# Side-chain recognition in a minibinder against Gp37

Target, the Gp37 protein of Betaproteobacteria or a domain of it: MDIADLHRAIEQQLQGVFPKMEVLTYPDLEGRVSLPLLLIELAEFSDGTQPGNGELSLIARFEARLVMDPTRADAELHIRQLVCRLAAAIHFKTWGQPVGLARIQSVAPDGFKGELEGYLVWCVTFEHELHVGDVEEWPIPELGELSPYDDNRQEPADAYLKPQDL

Starting minibinder, 76 residues: MRRRELLDRVAELLAQYLASLGTELVGPPTRDRRPHRHRGETADDAVTFTSDDGRELTVFFDDDRVKRIRLRRRRR

Co-folded model of the target and the binder:
């Protein structure tokens, strides 16, 4: 499992659901903000259901925030309509990744906004169970394959024998 | 799973996550062996990794189990 692929799949598929909305990850909001906006953040991992086979099981918690201009006509109704569409788009998805089904944990106004203060914000929190460090996907290389001179930092990430391609 | 192996797998996960953001881990992680309490949970240890863009990523664990990994950027 590659966490970057999961995050990208979520963004790409949600962009498809909201084709006219800007979908971003971890933006610097001190600059110009185009509204409405959908923000996707991987916020934390928690302890998963350990299978007992040496794999590390984690629950990844994602937060999807809809951000709108509060001064638009009917903004409160519109954001609630959008968040229902967002929740429906997330419900039970795997995004084509080797993860558990998305389980929505909350759909609510975002109470602590920080950089989003002054905007109308609703948050969908959802979780995926996933496994890290699959031994079969991280084979021990033969001599020379993972030497310092073969480090993928200098080559494209096309070596399926290394865990950084997860 | 032994603690060393657990931390290696978590460090690998965090490196992959940071790479997706165009950043990387810097310096050695910092360990705090004091009991930690967060949202009603306790943990015996915490290990904090730092990225080159100033993020702090904290792993909370007991012995051989990860309890939580905090990825959220700290506010200043």
């Amino acid at each position: 499992m590659d966490i970057a692929d999961l995050h990208r799949a979520i963004e790409q598929q949600l962009q498809g659901v909201f084709p006219k909305m800007e979908v971003l990850t971890y933006p610097d909001l001190e600059g110009r903000v185009s509204l409405p906006l959908l923000l996707i953040e991987l916020a934390e991992f928690s302890d998963g259901t350990q299978p007992g086979n040496g794999e590390l099981s984690l629950i990844a918690r994602f937060e999807a925030r809809l951000v709108m201009d509060p001064t638009r006509a009917d903004a409160e109704l519109h954001i609630r309509q959008l968040v229902c569409r967002l929740a429906a788009a997330i419900h039970f998805k795997t995004w084509g990744q080797p993860v558990g089904l998305a389980r929505i944990q909350s759909v609510a106004p975002d109470g602590f906004k920080g950089e989003l203060e002054g905007y109308l914000v609703w948050c969908v929190t959802f979780e995926h169970e996933l496994h890290v460090g699959d031994v079969e996907e991280w084979p021990i290389p033969e001599l020379g394959e993972l030497s310092p001179y073969d480090d993928n930092r200098q080559e494209p990430a096309d070596a399926y024998l290394k865990p950084q391609d997860l | 799973m032994r603690r060393r192996e657990l931390l290696d797998r978590v460090a690998e996960l965090l490196a992959q996550y940071l790479a997706s953001l165009g950043t990387e881990l810097v310096g050695p992680p910092t360990r705090d062996r004091r009991p930690h309490r967060h949202r009603g949970e306790t943990a015996d240890d915490a290990v904090t990794f730092t990225s080159d863009d100033g993020r702090e990523l904290t792993v909370f664990f007991d012995d051989d189990r990860v309890k939580r990994i905090r990825l959220r950027r700290r506010r200043r």

The site centres on a target strand running from Leu42 to Asp47. A binder strand pairs with it through the backbones of Lys67, Ile69 and Leu71. The binder's first helix lies alongside, reaching from the target's Leu56, past Ile3, Phe45 and Val132, to Tyr26.

None of these binders has been made or assayed; all structures and effects on binding are predictions. Each variant alters the binder and is compared with the baseline, the best design up to that point.

## 1. Ile69Met

Ile69Met is predicted to be very harmful. Ile69 lies against the target's Phe45 and hydrogen-bonds to it, backbone to backbone, whereas the methionine variant cannot be placed reliably. A β-branched side chain may support the strand pairing better than a flexible one.

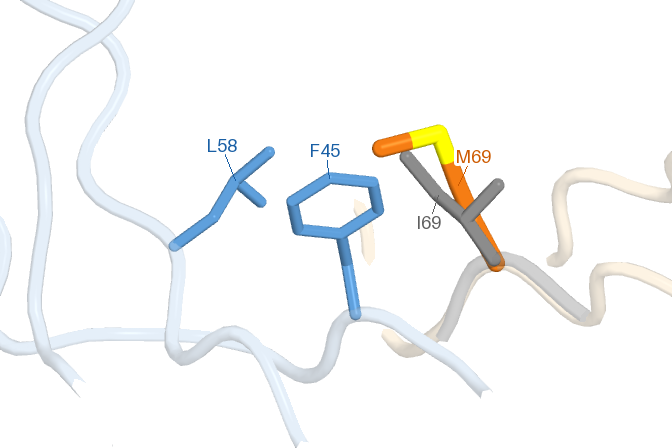
Ile69Met overlaid on the earlier pose near Phe45 and Leu58, with the old side chain gray, the new one orange and target residues blue. Here and below, any dashes link polar atoms that lie close in one sampled model; the text counts only contacts that most of the models share.

## 2. Leu21Tyr

Leu21Tyr is predicted to be harmless but brings no gain, and is not kept. Tyrosine rests on the target's Tyr26, as leucine does. The binder shifts, and its Ser20 loses contact with the target's Ala4.

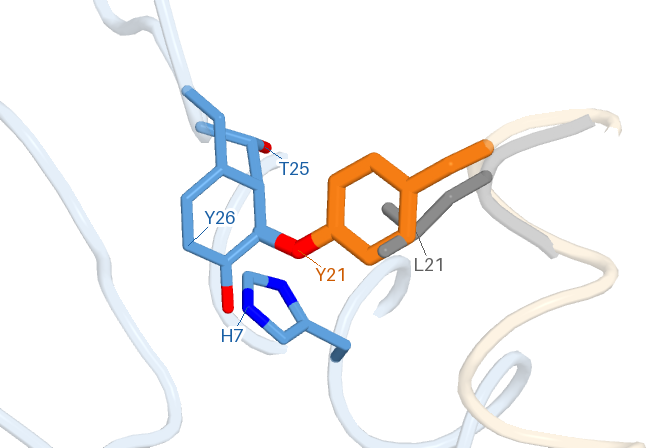
Leu21Tyr near target His7, Thr25 and Tyr26, with the old binder overlaid on the new pose.

## 3. Leu6Phe

For Leu6Phe, the predicted effect is severely harmful. Leu6, in the first helix, meets the target's Leu56; with phenylalanine, no dependable binding arrangement emerges. The rigid ring may be too bulky here.

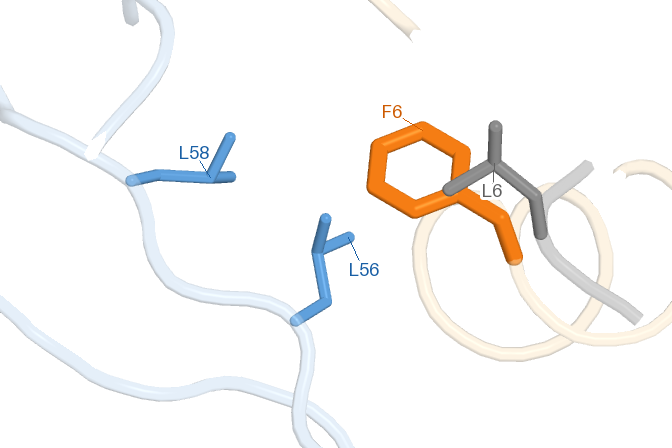
Leu6Phe overlaid on the earlier pose beside target Leu56 and Leu58.

## 4. Arg9Val + Val66Ile + Lys67Phe

Together, Arg9Val + Val66Ile + Lys67Phe are predicted to be harmful. Position 9 trades a hydrogen bond to the target's Gly54 backbone for contact with Leu56, and position 66 moves from target Leu58 to Leu56 as the binder shifts. Phe67 lacks the backbone bond that Lys67 makes to target Asp47. Weaker strand pairing is a plausible cause, though no substitution is isolated.

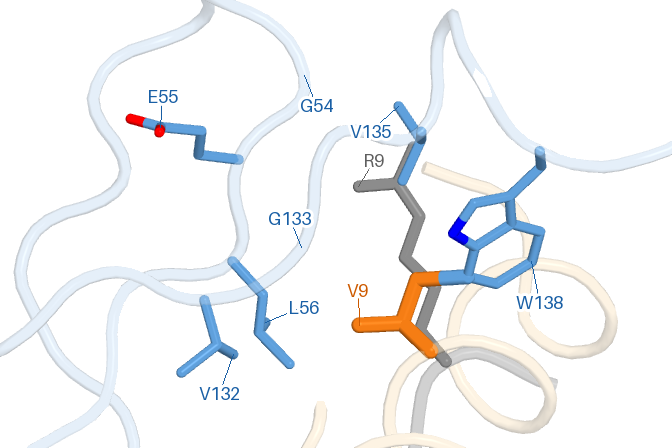
Arg9Val with target Gly54, Leu56 and Val132.

## 5. Ser20Leu

Ser20Leu is predicted to be helpful and becomes the baseline. Serine touches the target's Ala4, while leucine reaches His7 on the same helix, probably burying more surface. The binder settles differently, bringing its Val66 against target Leu56.

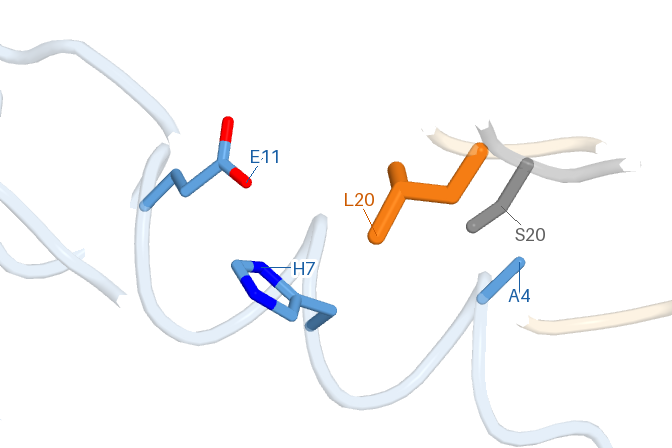
Ser20Leu beside target Ala4, His7 and Glu11.

## 6. Leu13Ser

With Leu13Ser, the prediction is strongly harmful. Leu13 sits among the target's Ile3, Phe45 and Val132. Serine only grazes Ile3 and Val132, and the displaced binder loses the hydrogen bond from Gln16 to the target's Ile3 backbone. A small polar group presumably leaves this hydrophobic patch unfilled.

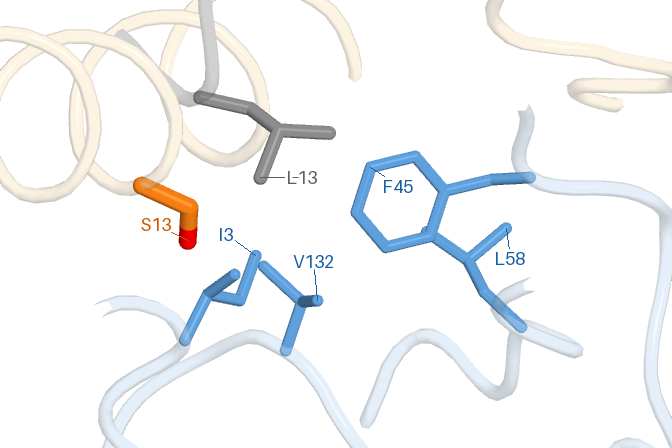
Leu13Ser among target Ile3, Phe45, Leu58 and Val132.

## 7. Leu6Ala + Arg9Leu + His38Tyr

The combination Leu6Ala + Arg9Leu + His38Tyr is predicted to be helpful, and all three are carried forward. Ala6 largely withdraws from the target's Leu56, while Leu9 takes up that contact and gives up arginine's hydrogen bond, by now to the target's Val132 backbone. Tyr38 hydrogen-bonds to target Glu44, which histidine only brushes. The binder's Met1 also gains contact with target Glu55 and Leu56, and its Arg39 with Glu44. The credit cannot be divided.

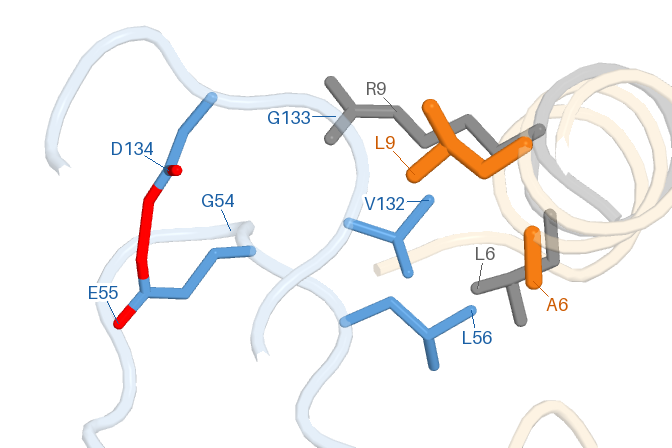
Arg9Leu and Leu6Ala near target Leu56, Val132 and Gly133.

## 8. Leu9Met

Leu9Met is predicted to be harmless, with no advantage, so leucine stays. Methionine covers the target's Leu56 and Gly133, as leucine does, and also touches Val132. Either nonpolar chain appears adequate.

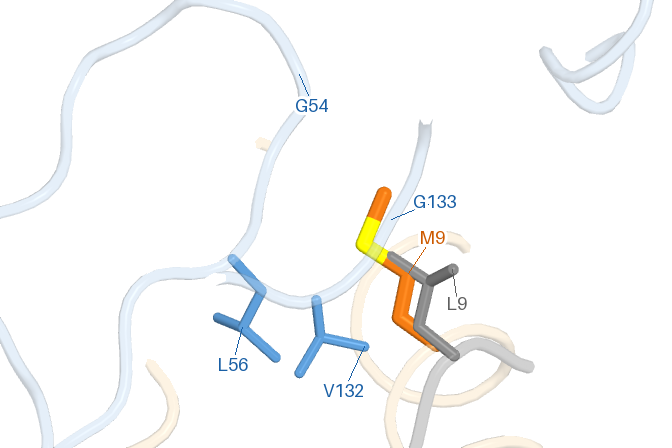
Leu9Met beside target Leu56, Val132 and Gly133.

## 9. Arg74Pro

Arg74Pro is predicted to make little difference and is not adopted. Neither residue at this loop position stays in contact with the target. A new hydrogen bond from the binder's Arg65 to the target's Gly48 backbone brings no evident benefit.

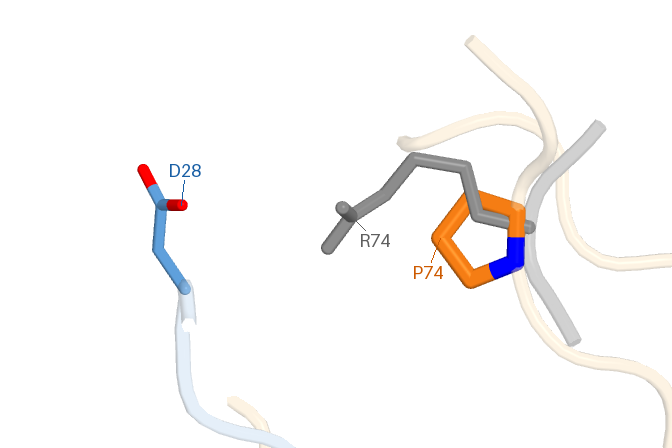
Arg74Pro with target Asp28.

## 10. Leu13Phe

Leu13Phe is predicted to be very harmful. The ring keeps leucine's target partners, Ile3, Phe45 and Val132, and adds Leu58. However, the binder's Leu9 leaves target Leu56 and its Leu20 leaves target Arg8, losses that a new salt bridge from binder Arg73 to target Glu41 does not offset. Taken with the serine result, this suggests a pocket with a narrow size preference.

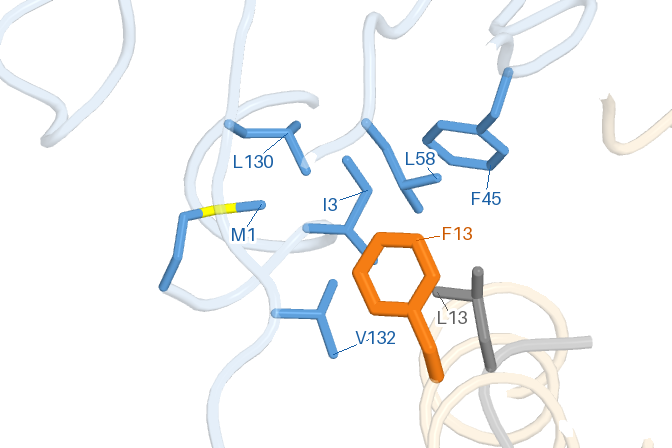
Leu13Phe among target Ile3, Phe45, Leu58 and Val132.

## 11. Leu21Tyr

On the present baseline, Leu21Tyr is predicted to be helpful and is adopted. Leucine now only skims the target's Thr25, whereas tyrosine lies along Thr25, Pro27 and Asp28 and hydrogen-bonds to the Tyr26 backbone. Binder Arg73 gains a salt bridge to target Glu41, although it nears the like-charged target Arg65, and binder Leu71 loses its backbone bond to target Ala43. The contrast with variant 2 suggests that the intervening substitutions position the ring to better effect.

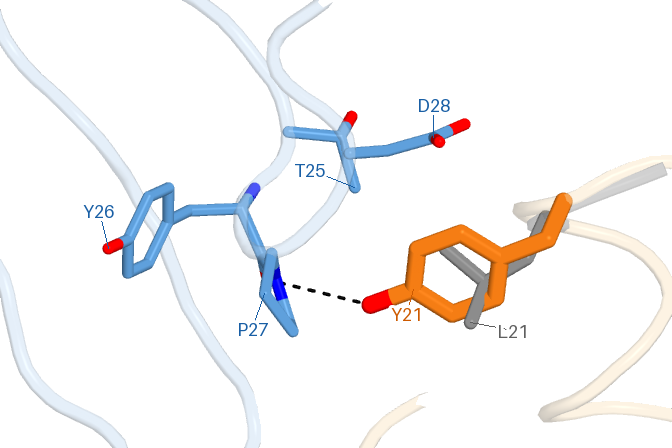
Leu21Tyr with target Thr25, Tyr26, Pro27 and Asp28.

## 12. Arg74Lys

For Arg74Lys, the prediction is harmless but no better, and arginine remains. It makes only a glancing contact with the target's Asp28, and lysine makes no lasting one. As with proline, little seems to depend on this position.

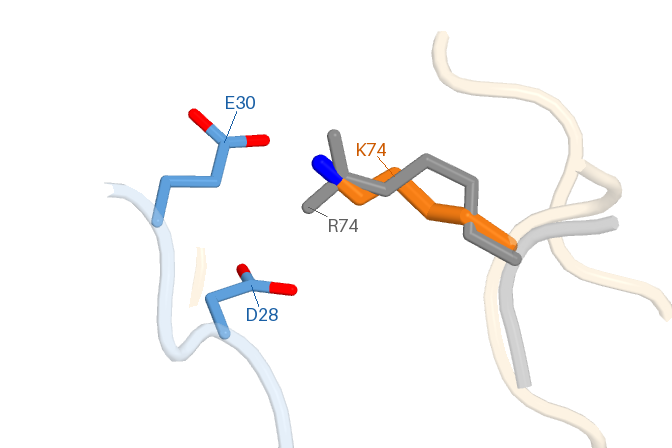
Arg74Lys near target Asp28 and Glu30.

## 13. Tyr21Arg

Tyr21Arg is predicted to be severely harmful. Arginine touches the target's Tyr26 but loses the backbone hydrogen bond and the contacts with Thr25, Pro27 and Asp28. The salt bridge to target Glu41 passes from binder Arg73 to Arg72, which also pairs with target Glu63. These charge pairs apparently cannot replace the ring's fit.

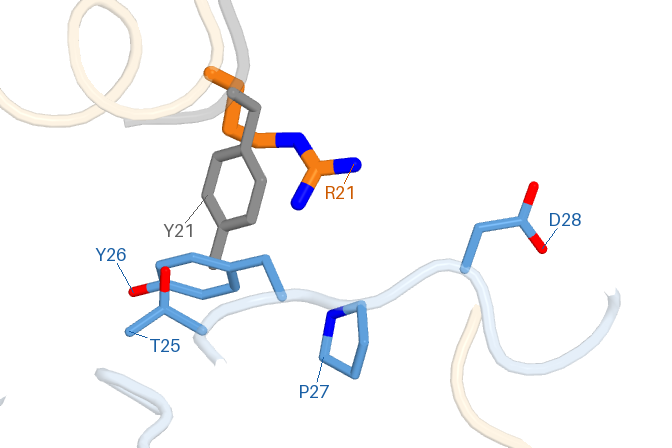
Tyr21Arg with target Thr25, Tyr26, Pro27 and Asp28.

## 14. Gln16Asp + Leu20Met + Leu71Ile

As a set, Gln16Asp + Leu20Met + Leu71Ile are predicted to be harmful. The shorter Asp16 loses glutamine's contact with target Asp2 and its hydrogen bond to the Ile3 backbone. Met20 keeps target Ala4 and His7 but misses Arg8. Ile71 touches only Phe45, where leucine spans the target strand from Leu42 to Phe45. The binder shifts and loses its Arg73 salt bridge; any of these losses could contribute.

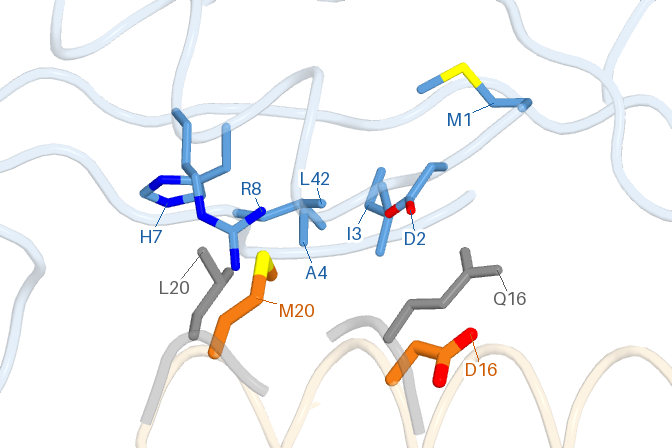
Leu20Met and Gln16Asp near target Asp2, Ile3, Ala4, His7 and Arg8.

## 15. Val66Arg + Lys67Arg + Arg68Asn

Val66Arg + Lys67Arg + Arg68Asn is predicted to be a very harmful combination. In the baseline, Val66 meets the target's Leu56, while Lys67 and Arg68 form salt bridges with target Asp47 and Glu44. The variant yields no trustworthy complex, so the cause is uncertain. Placing a charge against Leu56 and removing one opposite Glu44 are both candidates.

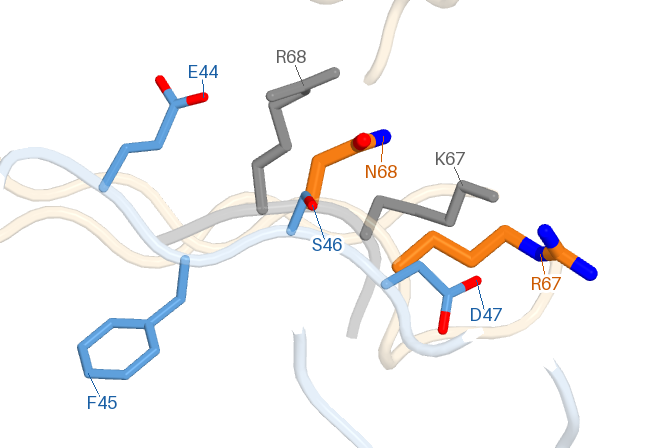
Lys67Arg and Arg68Asn overlaid on the earlier pose beside target Glu44, Ser46 and Asp47.

## 16. Leu20Ser

Leu20Ser is predicted to be harmful. Leucine now covers the target's Ala4, His7 and Arg8, while serine scarcely reaches Ala4 and His7. This mirrors variant 5 and supports a need for nonpolar bulk against this helix.

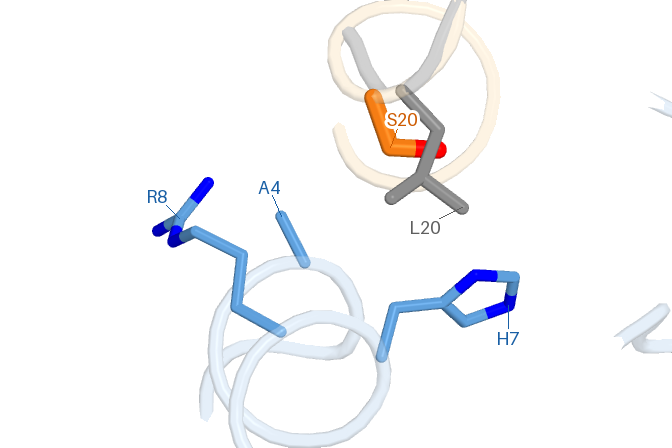
Leu20Ser beside target Ala4, His7 and Arg8.

## 17. Met1Trp

With Met1Trp, the predicted effect is strongly harmful. The binder's Met1 lies on the target's Gly54, Glu55 and Leu56, whereas tryptophan meets Pro163 instead. The binder moves, separating its Leu20 from target Arg8 and breaking the hydrogen bond from its Tyr38 to target Glu44. The large ring may not fit where the flexible chain does.

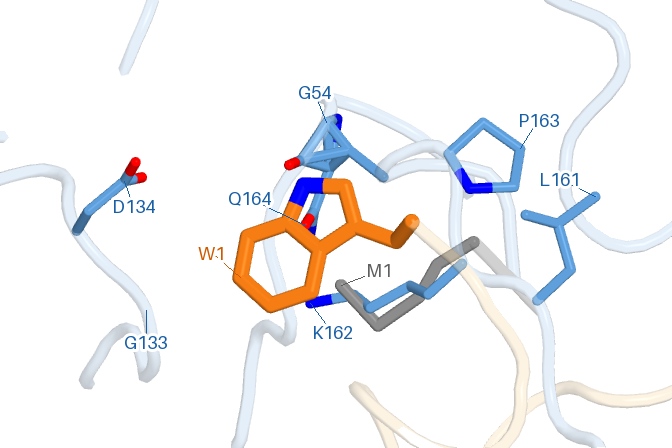
Met1Trp near target Gly54, Gly133 and Pro163, with the old binder overlaid on the new pose.

## 18. Leu9Arg + Leu20Ser + Tyr21Leu

Leu9Arg + Leu20Ser + Tyr21Leu, which restore three starting residues, are predicted to be very harmful. Arg9 hydrogen-bonds to the target's Gly54 and Val132 backbones but leaves Leu56. Ser20 retains only target Ala4, and Leu21 has no persistent partner. Binder Leu71 regains its backbone bond to target Ala43, yet the added hydrogen bonds seem not to repay the lost packing. Variants 11 and 16 implicate positions 21 and 20; the share of position 9 is unresolved.

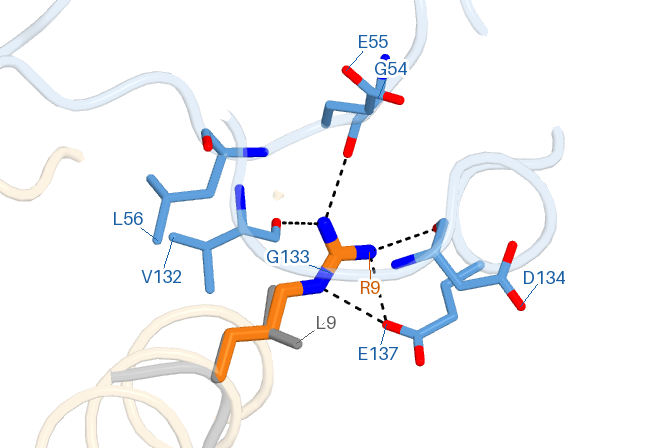
Leu9Arg near target Gly54, Leu56 and Val132, with the old binder overlaid on the new pose.

## What the predictions favor

Variant 11 is the best design, with a confidently modelled interface and a large predicted improvement over the start. It carries Leu6Ala + Arg9Leu + Ser20Leu + Leu21Tyr + His38Tyr.

Final sequence: MRRREALDLVAELLAQYLALYGTELVGPPTRDRRPHRYRGETADDAVTFTSDDGRELTVFFDDDRVKRIRLRRRRR

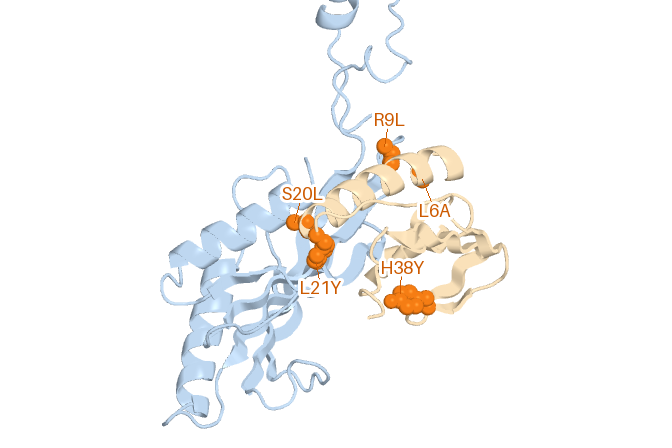
The final complex, with the target pale blue, the binder pale orange and side chains that differ from the start as orange spheres.

Along the binder's helix, the predictions favor nonpolar side chains of matched size: leucine at 13 among the target's Ile3, Phe45 and Val132, leucine at 20 against Ala4, His7 and Arg8, and leucine or methionine at 9 beside Leu56. With its neighbors in place, tyrosine at 21 offers both a ring and a hydrogen bond to the target surface from Thr25 to Asp28.

On the binder's strand, they favor keeping Ile69 paired with target Phe45. Evidence from combined substitutions also supports Val66, Leu71 and positive residues at 67 and 68 facing target Asp47 and Glu44, together with hydrogen bonds from binder Gln16 and Tyr38. Position 74 appears tolerant.

The changes to avoid are large aromatic rings at binder positions 1, 6 and 13, serine at 13 or 20, arginine at 21 and methionine at 69.